Scientist: This site on bacterial ribosomal protein bL21 mixes greasy side chains with polar groups and exposed backbone. How does a nanobody cover the former while giving the latter hydrogen-bond partners?

The target is: MYAIIMTGGKQYKVQEGDVVFLEKLAAEEGSSVTFDKVLAVSKEGNLSFGAPVLESASVSGKVLNHGKGEKIIVFKYKAKKNIRKKKGHRQPYTKVQIEKINA

The starting nanobody, numbered sequentially rather than by an antibody scheme, is: EVQLQESGGGLVQAGGSLRLSCAASGSTFSDTAKGWYRQAPGKQREVVAVIFSADITAYVDSVKGRFTISRDNAKNTVYLQMNSLKPEDTAVYYCNVGGYGGKFQGEWGKGTLVTVSS

Colleague: Every structure and outcome here is computed, not measured. Each variant is compared with the parent, the best design so far.

Scientist: Take glutamine in place of Ala54 and leucine in place of Ala58, in CDR2. Ala54 grazes target Gln11, while Ala58 rests against target Tyr2 and Leu47. Is this a stronger or weaker candidate?

Colleague: Far weaker, by prediction, with no reliable pose. Leucine may crowd a tight space, but the two effects can't be separated.

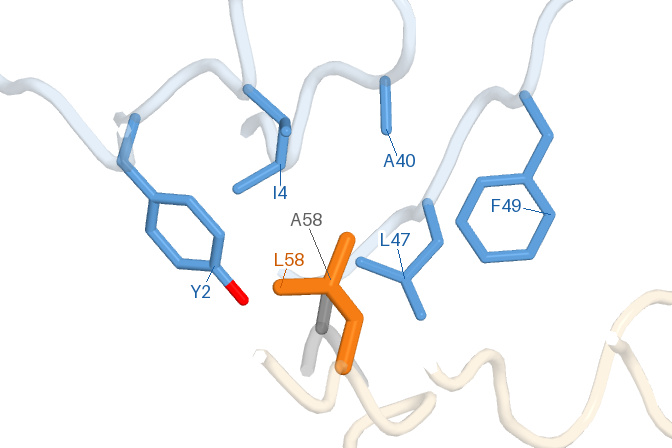
Leucine in place of Ala58 near target Tyr2, Ile4, Ala40, Leu47 and Phe49, with the old side chain gray, the new orange and target residues blue. The close-ups each come from a single predicted structure, whose polar contacts are dashed; the text follows the consensus of the predictions, so the two can differ.

Scientist: CDR3's Gly106 has no steady target contact. Does asparagine in its place help or harm?

Colleague: Neither, really, in the model, so the parent stays. Asparagine finds no steady partner either, and binder Tyr100 loses target Lys37.

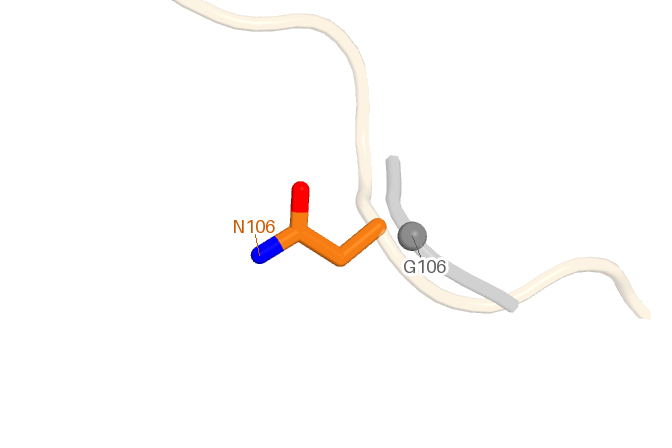
Asparagine in place of Gly106, with no target residue close enough to draw.

Scientist: CDR2's Ile56 lies against target Ile4, Gln11, Tyr12 and Lys13. Is tyrosine in its place worth keeping?

Colleague: No, predicted binding falls sharply, and the pose becomes uncertain. That strand may need isoleucine's compact, nonpolar shape.

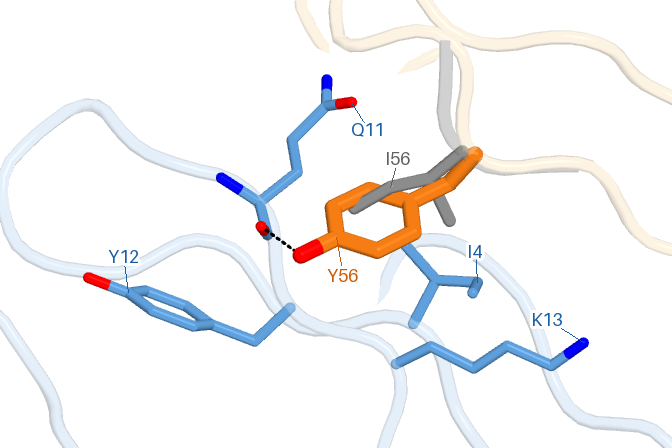
Tyrosine in place of Ile56, near target Ile4, Gln11, Tyr12 and Lys13.

Scientist: CDR3's Gly98 just brushes target Phe49. Would lysine in its place make a stronger or weaker candidate?

Colleague: Stronger, the prediction suggests, and this becomes the parent. Lysine lies against target Phe49 and hydrogen-bonds to the backbone of target Gly50, so its hydrocarbon stem and polar character probably both serve. Binder Tyr100 trades target Lys37 for Gln11, and binder Ile56 loses target Ile4.

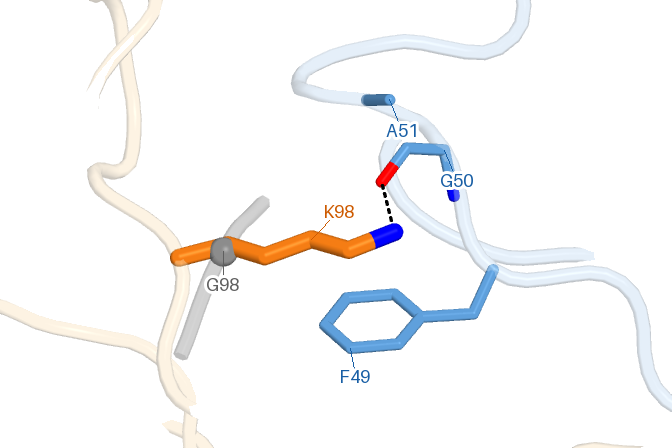
Lysine in place of Gly98, near target Phe49, Gly50 and Ala51.

Scientist: Back to Ala58, against target Tyr2 and Leu47. Does valine in its place help or harm?

Colleague: It harms predicted binding. Valine adds target Ile4, and binder Ala54 gains a bond to target Gln11. But binder Thr57, Tyr59 and Lys98 lose their hydrogen bonds to target Lys13, Tyr2 and Gly50, respectively. Extra bulk probably wedges the backbones apart.

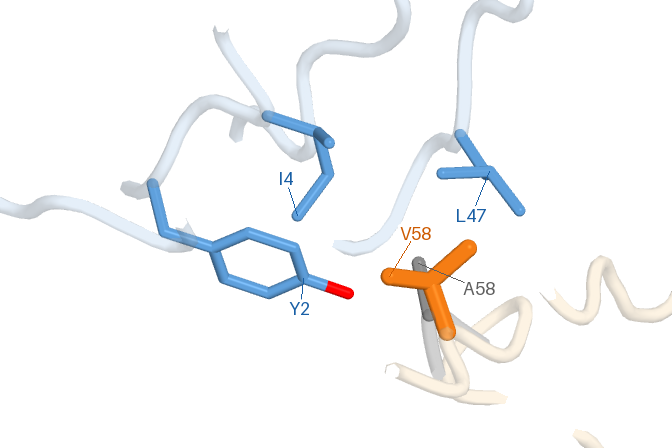
Valine in place of Ala58, near target Tyr2, Ile4 and Leu47.

Scientist: Ile56 now touches target Gln11 and Lys13. Is serine in its place worth adopting?

Colleague: No, modelled binding drops steeply, leaving no trustworthy pose. Serine presumably offers too little nonpolar surface to cover that strand.

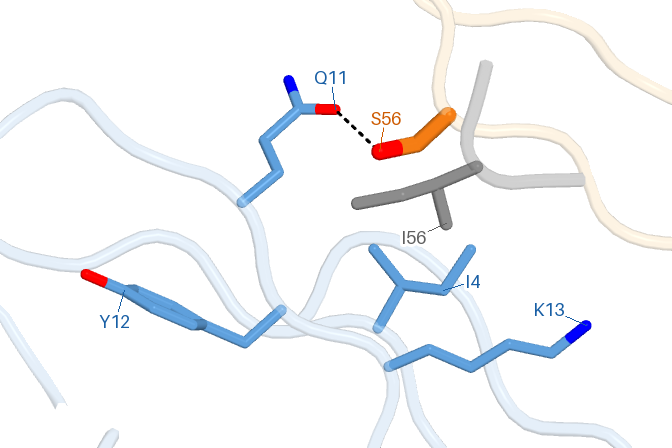
Serine in place of Ile56, near target Ile4, Gln11, Tyr12 and Lys13.

Scientist: Next, asparagine in place of CDR1's Ala33, which touches target Phe49, and glutamine in place of Ala54, currently without a steady partner. Stronger or weaker?

Colleague: Stronger, as computed, and both carry forward. Asn33 keeps target Phe49 and hydrogen-bonds to target Gln11, while Gln54 makes no steady contact. Binder Phe52 picks up target Ala40, though binder Tyr37 loses target Phe49. The amide pairing is a plausible cause, but neither substitution is isolated.

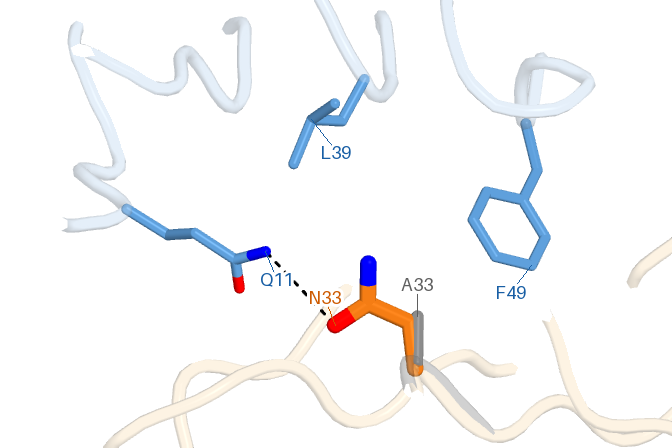
Asparagine in place of Ala33, near target Gln11, Leu39 and Phe49.

Scientist: With Asn33 meeting both target Gln11 and Phe49, does leucine in its place help or harm?

Colleague: It does great harm in the model. Leucine keeps target Phe49, but its side chain can't hydrogen-bond. Binder Ser53 also loses its bonds to target Gln11, although binder Gln54 gains one. Since leucine is similar in size, asparagine's polarity probably matters.

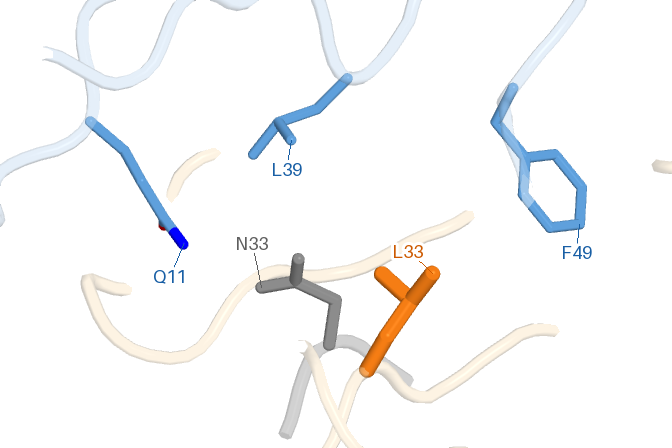
Leucine in place of Asn33, near target Gln11, Leu39 and Phe49.

Scientist: CDR3's Tyr100 leans on target Gln11. Would leucine in its place be worth keeping?

Colleague: Not especially; predicted binding barely changes. Leu100 hydrogen-bonds to target Gln11 through its backbone, so the ring seems dispensable.

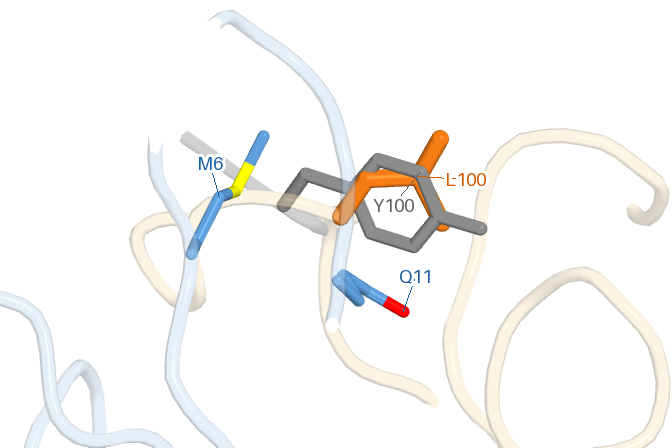
Leucine in place of Tyr100, near target Met6 and Gln11.

Scientist: Then isoleucine in place of that same Tyr100, plus aspartate in place of Gly101, which skims target Pro52. Stronger or weaker?

Colleague: They look equivalent to the parent in the prediction. Ile100 only grazes target Met6, Gln11 and Leu39, and Asp101 grazes target Met6 and Pro52. This stretch probably contributes little.

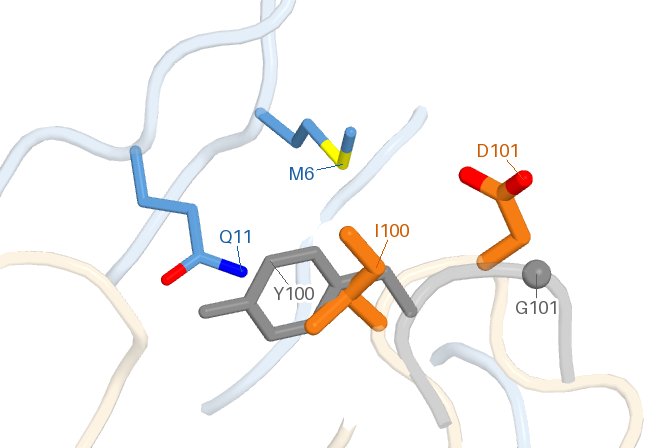
Isoleucine in place of Tyr100 and aspartate in place of Gly101, near target Met6 and Gln11.

Scientist: CDR2's Ser53 hydrogen-bonds to target Gln11 through both backbone and side chain. Does histidine in its place help or harm?

Colleague: Neither, as modelled. The backbone bond survives, and histidine rests against target Gln11, perhaps offsetting the lost side-chain bond.

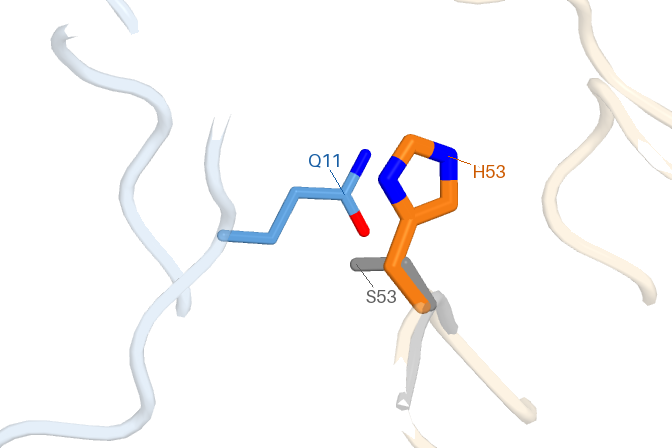
Histidine in place of Ser53, near target Gln11.

Scientist: Consider serine in place of both Asn33, the partner of target Gln11 and Phe49, and Gly99, which brushes target Pro52. Worth keeping?

Colleague: No, predicted binding declines. Ser33 keeps only target Phe49, and Ser99 still just brushes target Pro52. Binder Tyr37 regains target Phe49, but binder Ser53 loses its backbone bond to target Gln11. Ser33 may be too short to reach that glutamine, though Ser99 could share the blame.

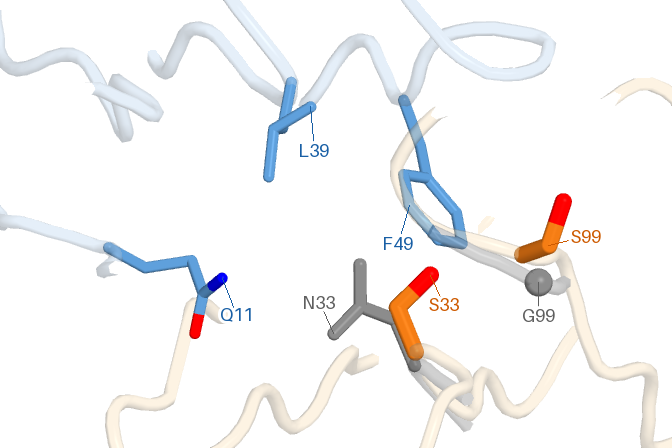
Serine in place of Asn33 and Gly99, with target Gln11, Leu39 and Phe49.

Scientist: Ile56 now rests on target Lys13. With asparagine in its place, is the candidate stronger or weaker?

Colleague: Much weaker, by prediction, with no dependable pose. Large, small and similarly sized replacements have now fared alike, which suggests that both shape and nonpolar character count.

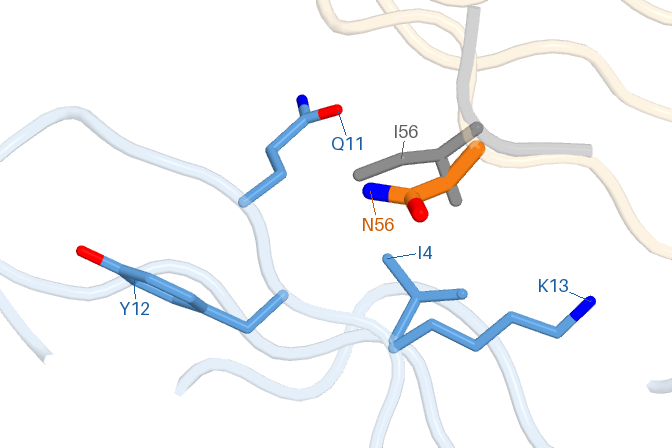
Asparagine in place of Ile56, near target Ile4, Gln11, Tyr12 and Lys13.

Scientist: Gly106 still has no steady contact. On this parent, does asparagine in its place help or harm?

Colleague: It helps predicted binding, giving a new parent. Asn106 only grazes target Ala51, but binder Tyr37 regains target Phe49 and binder Ile56 regains target Tyr12. The effect may be indirect and depend on the intervening substitutions; its own contact doesn't explain it.

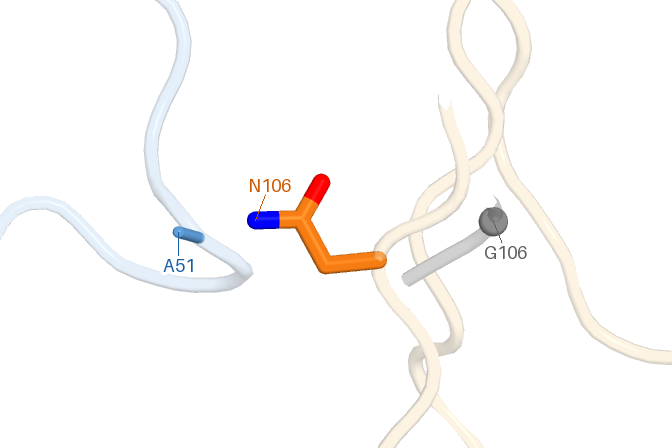
Asparagine in place of Gly106 near target Ala51, with the old binder laid onto the new pose.

Scientist: CDR3's Phe104 lightly touches target Ala51. Is asparagine in its place worth adopting?

Colleague: Not especially; computed binding is about the same. Asparagine has no steady contact, so the ring's touch probably adds little.

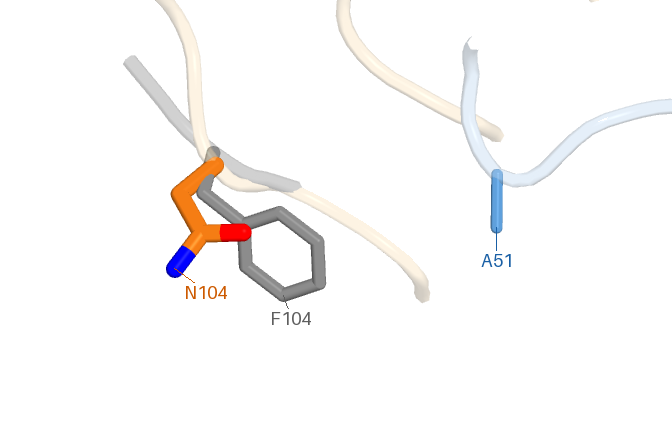
Asparagine in place of Phe104, near target Ala51.

Scientist: Now arginine in place of Gly99, which skims target Pro52, and glycine in place of Asn106, which skims target Ala51. Stronger or weaker?

Colleague: Weaker, the model suggests. Arg99 still only skims target Pro52, and Gly106 has no steady contact. Binder Tyr37 loses target Phe49, while binder Tyr100 leaves target Gln11 for Lys37, Leu39 and Pro52. Losing Asn106 could account for it, but arginine may contribute.

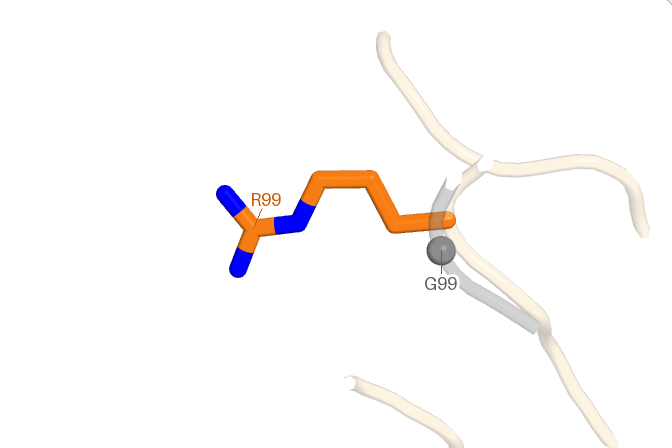
Arginine in place of Gly99, with no target residue close enough to draw.

Scientist: Which design comes out best overall?

Colleague: The one carrying Asn33, Gln54, Lys98 and Asn106. It is predicted to bind far better than the start, with a confidently modelled interface.

Its sequence is: EVQLQESGGGLVQAGGSLRLSCAASGSTFSDTNKGWYRQAPGKQREVVAVIFSQDITAYVDSVKGRFTISRDNAKNTVYLQMNSLKPEDTAVYYCNVKGYGGKFQNEWGKGTLVTVSS

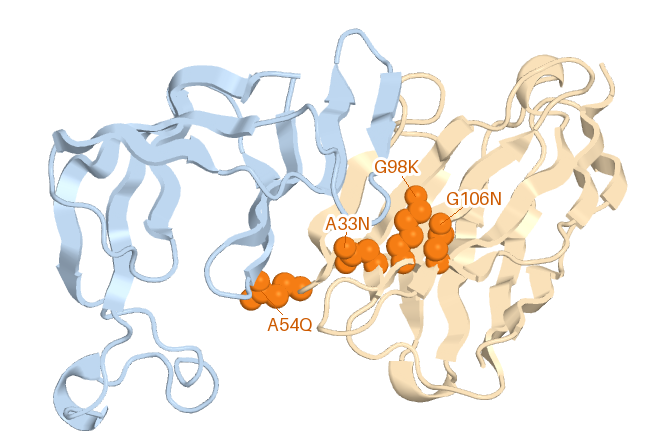
The final complex, with the target pale blue, the binder pale orange and side chains that differ from the start as orange spheres.

Scientist: So what does this target want from a binder?

Colleague: The predictions favor surrounding target Phe49 with binder Asn33, Tyr37, Val47, Val50, Phe52 and Lys98, whose long side chain also bonds to the target's backbone. They favor isoleucine at binder position 56 and a small alanine at 58, beside the backbone bonds from binder Thr57 and Tyr59.

Near target Gln11, they favor polar partners: serine or histidine at binder position 53, and asparagine at 33, although its direct bond is absent from the final model. Binder Asn106 helps in the later context, while positions 100, 101 and 104 seem tolerant. What they disfavor is bulk at 58, leucine or perhaps serine at 33, and tyrosine or small polar residues at 56.